User: A tyrosine sits on a loop of my target, a DUF3024 domain-containing protein from Vibrio, with a glutamine on one side and an aspartate on the other. How does this two-helix minibinder meet it?

Target: MKLSEIERHQIIKLATEACCSRNHNVSVDLGKAEFELSDTGVEFYRTCFKLDSKQADHRCLVAKILVRQNAWTLLVAHRDQYDMFEGWHTHPSIDSLGTQLHQLIKEVESDPQGLIW

Starting binder: NIRRRLFRRYARIYIPFLRLYKALRRILFQLYRQNDPRLRRRIRRLLRRYRYARREAFFYRELARYYSRQ

Backbone model:
């Protein structure tokens, strides 16, 4: 299901504010928060820079929010003990987070359970 | 197989550093959330340990990945 133009603008506004908030409040040494639009939602990344450099070293996909059947959902990237990507899992608190985009982006921004970043 | 032995050796080295790196990152995120100026020295000390653990973890991970390829 493809995003509408209104949905695209809403995602850009909310995700920009969320990533800017994190990058202002937390040292980017812990990973710069970034996002990219997709056809069905938004993907969030942690960008790690090489030490003593502004050059990006690598980028970790950490979460995505997508729309399916008229509802938004939040998926969290899971990695194994070797830090290899293992798959996407629905956020464990999804039932209490709601299905609206702004609620899910607020969870990504604050990450109070430490499951995302 | 020498490549598999080197892979296991470097994996044993990087896993503890990776665990430390992740633990320090979670602690630092929680300290930053508190937004408390009294924590600035503690955050600075933990950031130094975090940078060290990150450097070691990713260096040995790249070595392990090099030897995992056949």
């Amino acid at each position: 299901m493809k995003l509408s133009e209104i949905e695209r603008h809403q995602i850009i506004k909310l995700a920009t504010e969320a990533c800017c908030s994190r990058n202002h409040n937390v040292s980017v040494d812990l990973g710069k928060a970034e996002f990219e639009l997709s056809d069905t939602g938004v993907e969030f990344y942690r960008t790690c820079f090489k030490l003593d450099s502004k050059q990006a070293d690598h980028r970790c996909l950490v979460a995505k929010i997508l729309v399916r059947q008229n509802a938004w959902t939040l998926l969290v990237a899971h990695r194994d003990q070797y830090d290899m990507f293992e798959g996407w899992h629905t956020h464990p608190s999804i039932d209490s987070l709601g299905t609206q985009l702004h609620q899910l982006i607020k969870e990504v921004e604050s990450d109070p359970q430490g499951l995302i970043w | 197989n020498i490549r598999r032995r080197l892979f296991r050796r470097y994996a044993r080295i990087y896993i503890p550093f990776l665990r430390l790196y992740k633990a320090l990152r979670r602690i630092l995120f929680q300290l930053y959330r508190q937004n408390d100026p009294r924590l600035r020295r503690r955050i600075r000390r933990l950031l130094r340990r975090y940078r060290y653990a990150r450097r070691e973890a990713f260096f040995y991970r790249e070595l392990a990945r090099y030897y995992s390829r056949q």

Reply: That is the target's Tyr82, and the binder's first helix covers it with Tyr14, Ile15 and Leu18. Farther along, both helices gather around the target's Leu30, while binder arginines pair with its Asp29 and Asp83. All structures and binding effects here are computed estimates that no experiment has tested.

User: With that design as the baseline, what do R19L, K22Y, R26Y and Y32V do?

Reply: They are predicted to weaken binding severely, and the candidate has no reliable placement. Tyrosine cannot replace Lys22's salt bridge to target Asp83, and valine is much smaller than Tyr32, which lies against target Val26, Ser27 and Leu30. Either could matter, whereas the two arginines only graze the target.

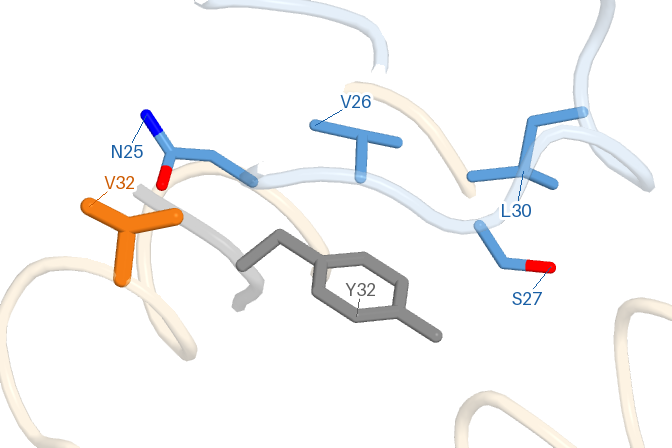
Y32V, overlaid on the baseline pose near Asn25, Val26, Ser27 and Leu30, with the old side chain gray, the new one orange and target residues blue. These views use one predicted model apiece and draw its polar contacts as dashes; the text follows the consensus of the predictions, so the two can differ.

User: What about R25Y with R26L?

Reply: Predicted affinity decreases, and the binding geometry is uncertain. The binder's Arg25 sits near the target's like-charged Arg46, but it also contacts Leu30 and hydrogen-bonds to the Trp117 backbone. Losing those interactions may outweigh any relief from repulsion.

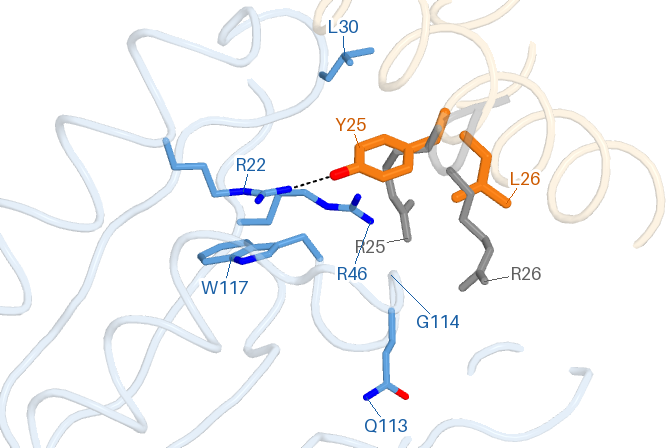
R25Y and R26L beside target Arg22, Leu30, Arg46, Gln113, Gly114 and Trp117.

User: And R25M with Y32H?

Reply: This candidate is predicted to bind more weakly. Met25 rests against target Arg46 but cannot hydrogen-bond to Trp117, and His32 bonds to the target's Ser27 backbone. Both positions lose touch with Leu30, a hydrophobic loss that a new bond from binder Tyr21 to Arg46 apparently fails to offset.

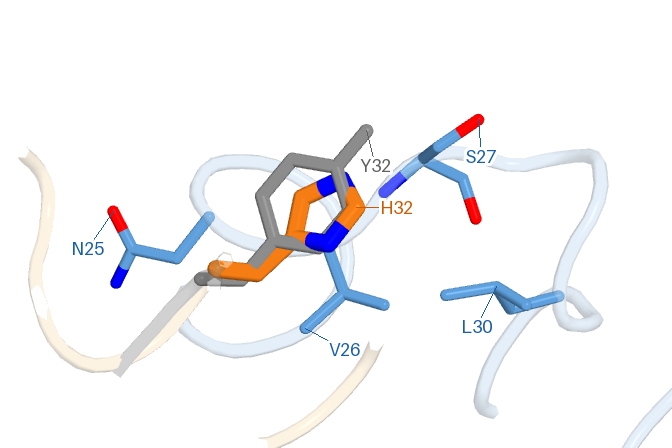
Y32H among target Asn25, Val26, Ser27 and Leu30.

User: How does R25G with R26L fare?

Reply: The pair is computed to be unfavorable, with no dependable pose. Glycine leaves no side chain to reach target Leu30 or Trp117, and it tends to destabilize helices.

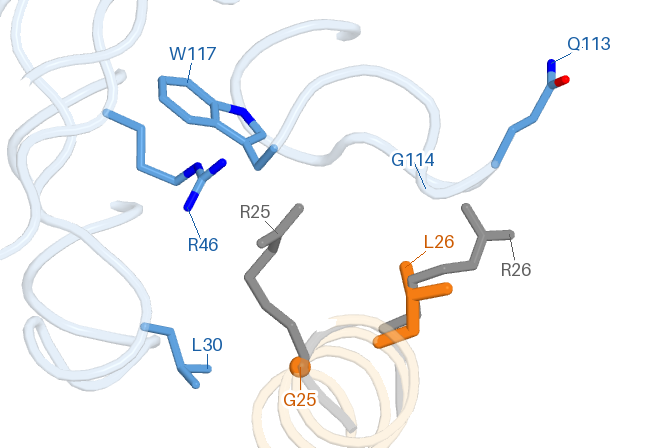
R25G and R26L near target Leu30, Arg46, Gln113, Gly114 and Trp117.

User: What happens with F7I and I15V?

Reply: They are predicted to boost binding, so both enter the baseline. Position 7 has no lasting target contact either way, while Val15 keeps target Tyr82 and adds Gln81. The smaller side chain may fit this loop better. However, binder Tyr14 loses its hydrogen bond to the Tyr82 backbone, and Arg25 and Tyr32 shed some packing, so the contacts only partly explain the gain.

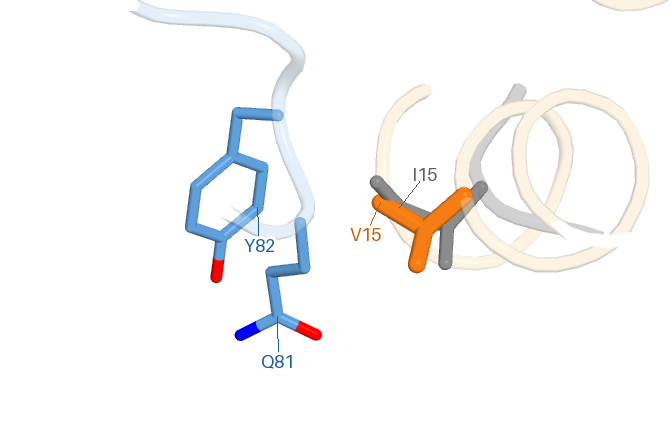
I15V next to target Gln81 and Tyr82.

User: What about Y14F and S68A?

Reply: These are predicted to diminish binding. Phe14 still meets target Tyr82 and position 68 stays clear of the target. Binder Val15 loses Gln81, but Arg25 and Tyr32 recover their packing, leaving no clear cause.

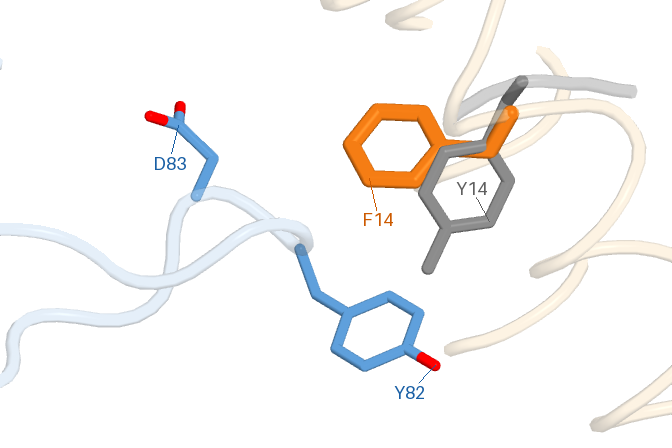
Y14F beside target Tyr82 and Asp83.

User: And Y14M, L18F, R54I and R61E together?

Reply: Predicted affinity decreases sharply, and no trustworthy pose emerges. Two residues covering target Tyr82 change shape. On the second helix, isoleucine cannot make Arg54's hydrogen bond to the target's Phe49 backbone, and glutamate puts a negative charge where Arg61 pairs with Asp83. Any of these could contribute.

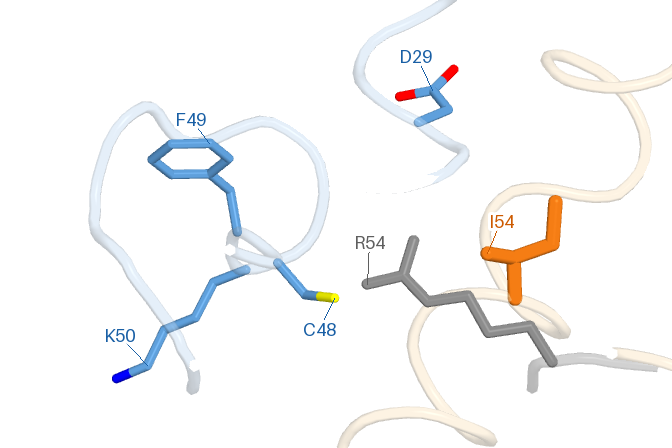
R54I near target Asp29, Cys48, Phe49 and Lys50.

User: What do L18I, R25I, Q30A and L47R give?

Reply: A candidate predicted to bind far more weakly, with its position unresolved. Ile25 cannot supply the bond to target Trp117, and position 18 changes shape against Tyr82. Gln30 only brushes the target, but Arg47 brings a charge to the edge of its hydrophobic Leu30, which may be costly.

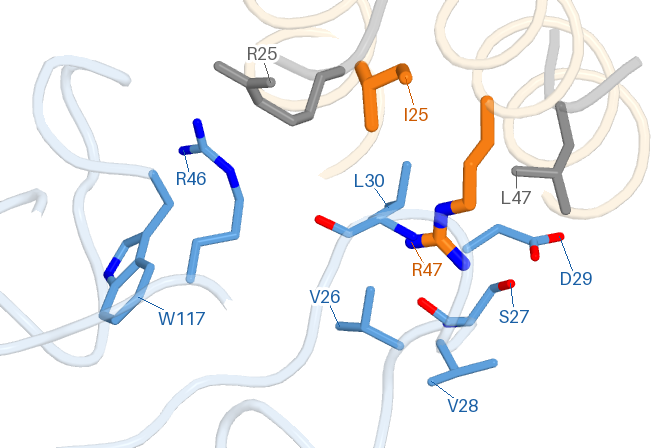
R25I and L47R, overlaid on the baseline pose with target Val26, Ser27, Val28, Asp29, Leu30, Arg46 and Trp117.

User: How about R26K, F29Y, F58D and E62D?

Reply: The set is predicted to strengthen binding and joins the baseline. Tyr29 keeps the phenylalanine's contacts with target Val26 and Leu30, trades Trp117 for Arg22, and adds hydrogen bonds to the Leu30 and Gly31 backbone. Lys26 retains a bond to the target's Gly114 backbone. Asp58 gives up target His58, and position 62 remains out of contact.

Binder Arg33 and Arg55 also gain salt bridges to Glu109 and Asp52, while Arg61 loses its bridge to Asp83. The added polar contacts may help, but no single substitution can take the credit.

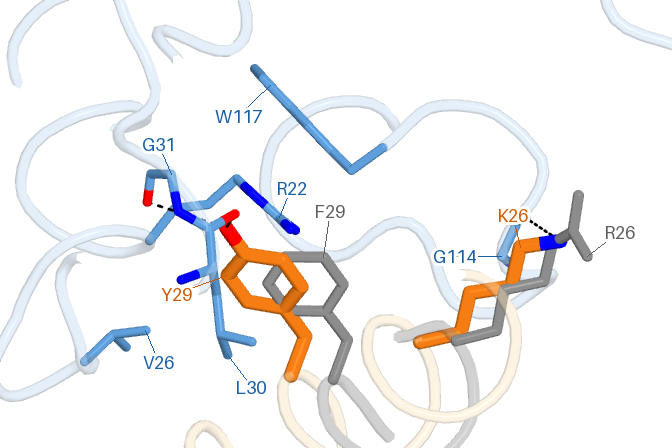
F29Y and R26K with target Arg22, Val26, Leu30, Gly31, Gly114 and Trp117.

User: What about R19Q with R25K?

Reply: Predicted affinity decreases. Gln19 only skims target Gln81. Lys25 stays against Leu30 and keeps a positive charge near Arg46, yet loses the bond to Trp117, suggesting that arginine's longer reach and forked tip matter. The binder's links to Gly114 and Glu109 also disappear.

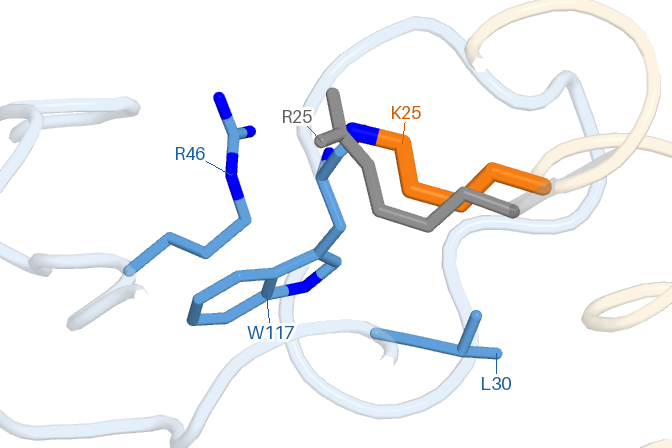
R25K near target Leu30, Arg46 and Trp117.

User: And Y14H, K26R, R51F and R55P?

Reply: They are computed to be strongly unfavorable, and the binder cannot be placed with any certainty. Replacing Arg51 and Arg55 removes the partners of target Asp29 and Asp52, and proline probably disrupts the second helix. His14 also offers Tyr82 a smaller ring. Arg26 merely restores the starting residue.

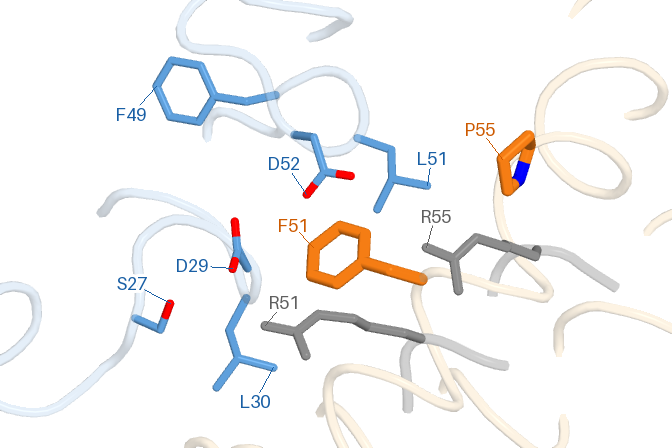
R51F and R55P with target Ser27, Asp29, Leu30, Phe49, Leu51 and Asp52.

User: What do Y29N and L39N do?

Reply: Predicted affinity is essentially unchanged, and the baseline stands. Asn29 exchanges the tyrosine's packing and backbone bonds for a hydrogen bond to target Arg22, while position 39 stays off the interface. Binder Arg33 switches from Glu109 to the Asp111 backbone. The ring at 29 therefore seems dispensable, perhaps because new contacts compensate.

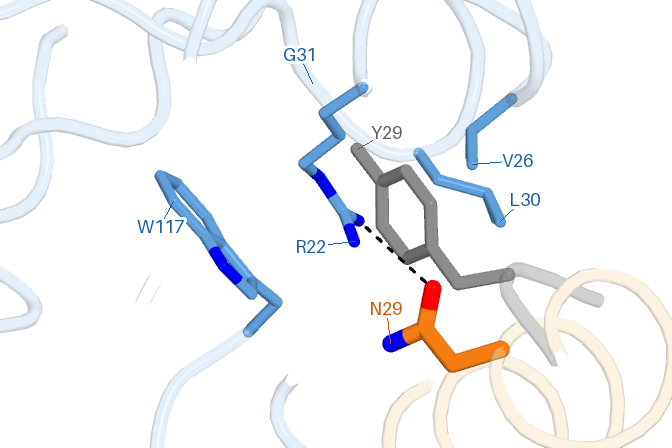
Y29N among target Arg22, Val26, Leu30, Gly31 and Trp117.

User: How do Y14L and V15A fare?

Reply: They are predicted to diminish binding greatly, leaving the pose in doubt. Both original residues lie against target Tyr82, and shrinking them together plausibly leaves too little surface to hold its ring.

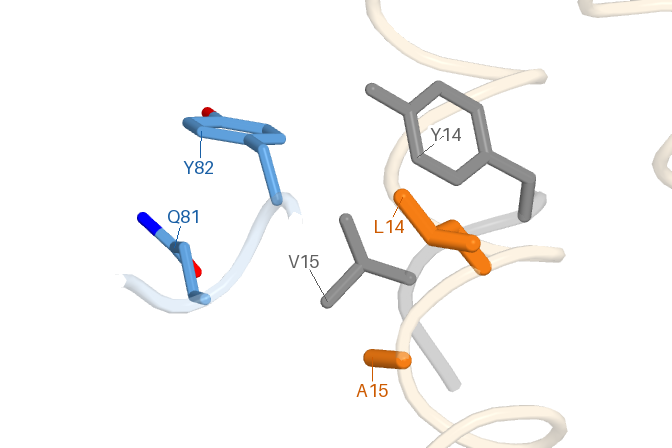
V15A and Y14L, overlaid on the baseline pose beside target Gln81 and Tyr82.

User: What about L18N with Y21K?

Reply: This candidate is predicted to bind more tightly and becomes the baseline. Leu18's packing against target Tyr82 and Asp83 gives way to light contact between Asn18 and Gln81 and Asp83. Lys21 just reaches Asp83, where Tyr21 has no stable contact. Polar and positive side chains may suit this acidic spot, though no new salt bridge appears. Elsewhere, binder Tyr29 trades Arg22 for Trp117, Arg51 packs against Asp29, and Lys26 loses its bond to Gly114.

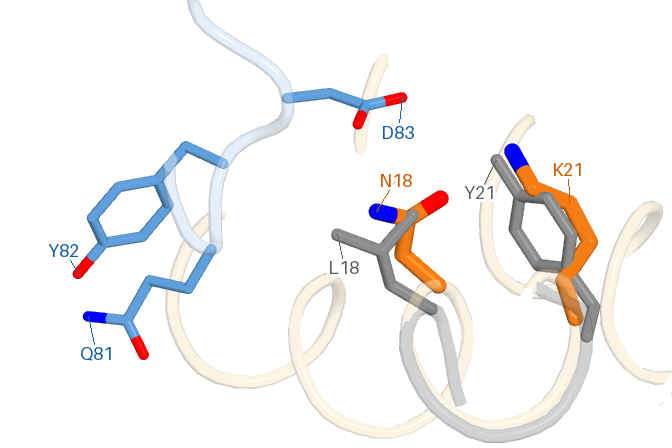
L18N and Y21K near target Gln81, Tyr82 and Asp83.

User: And Y14R, V15E, R25K and R33L?

Reply: Predicted affinity decreases steeply, and the binder shifts on the target. Arg14 and Glu15 both leave target Tyr82, which binder Tyr10 now meets. Lys25 moves from Leu30 and Trp117 to Gly114, Leu33 cannot pair with Glu109, and binder Lys22 loses its bridge to Asp83. Charged side chains may be poor partners for the Tyr82 ring, but several anchors change at once.

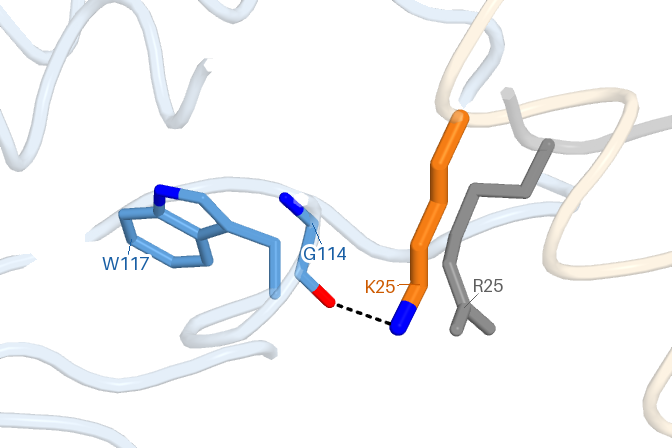
R25K with target Gly114 and Trp117, the baseline binder overlaid on the new pose.

User: What happens with Y14F and R54K?

Reply: They are predicted to weaken binding substantially. Phe14 contacts target Tyr82 and Asp83. Lys54 keeps the Phe49 backbone bond and the Leu51 contact, but drops arginine's bond to the Asp29 backbone, and binder Tyr29 loses Leu30 and Trp117. Arginine may be needed to span the two backbone sites, although Y14F also appears in an earlier unfavorable pair and could share the cost.

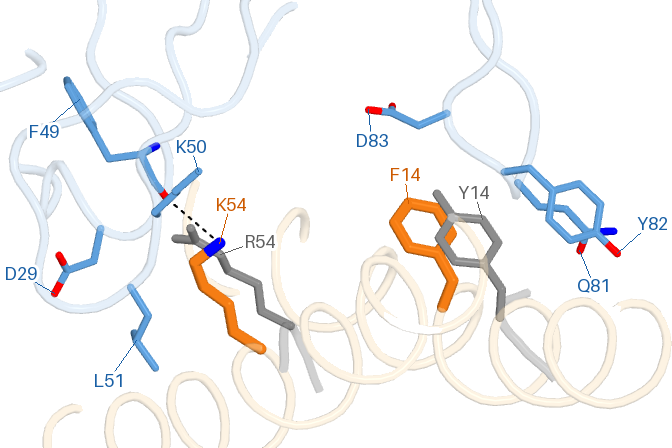
R54K and Y14F with target Asp29, Phe49, Lys50, Leu51, Gln81, Tyr82 and Asp83.

User: Which design comes out best?

Reply: The one carrying F7I, I15V, L18N, Y21K, R26K, F29Y, F58D and E62D. It is predicted to bind far more tightly than the starting design, and its interface is modeled with confidence.

Final binder: NIRRRLIRRYARIYVPFNRLKKALRKILYQLYRQNDPRLRRRIRRLLRRYRYARREADFYRDLARYYSRQ

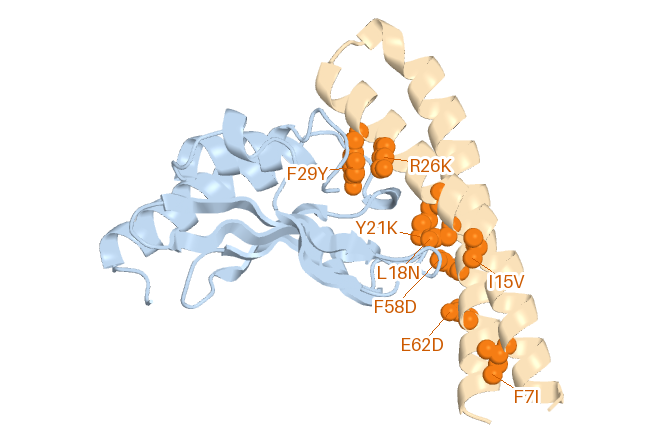
The whole final complex, with the target pale blue, the binder pale orange and side chains that differ from the start as orange spheres.

User: What does this target want from a binder?

Reply: The predictions favor nonpolar cover for two target residues. Binder Ala11, Tyr14 and Val15 meet Tyr82, while Leu28, Tyr32, Leu47 and Tyr50 surround Leu30. Tyr29 joins that second cluster, though asparagine is tolerated there.

Around these patches they favor long, positive side chains. Binder Arg25 bonds to the target's Trp117 backbone, and Arg54 to the backbone of Asp29 and Phe49. Binder Lys22, Arg33, Arg51 and Arg61 pair with target Asp83, Glu109, Asp29 and Asp57, respectively, and Arg55 rests against Leu51. Polar residues at binder positions 18 and 21 suit the surroundings of Asp83.

Since substitutions always come in groups, individual costs remain inferences. Still, the predictions argue against replacing Tyr14, Arg25, Tyr32 or Arg54, even with close relatives, and against stripping away salt bridges wholesale or putting glycine or proline in the contact helices.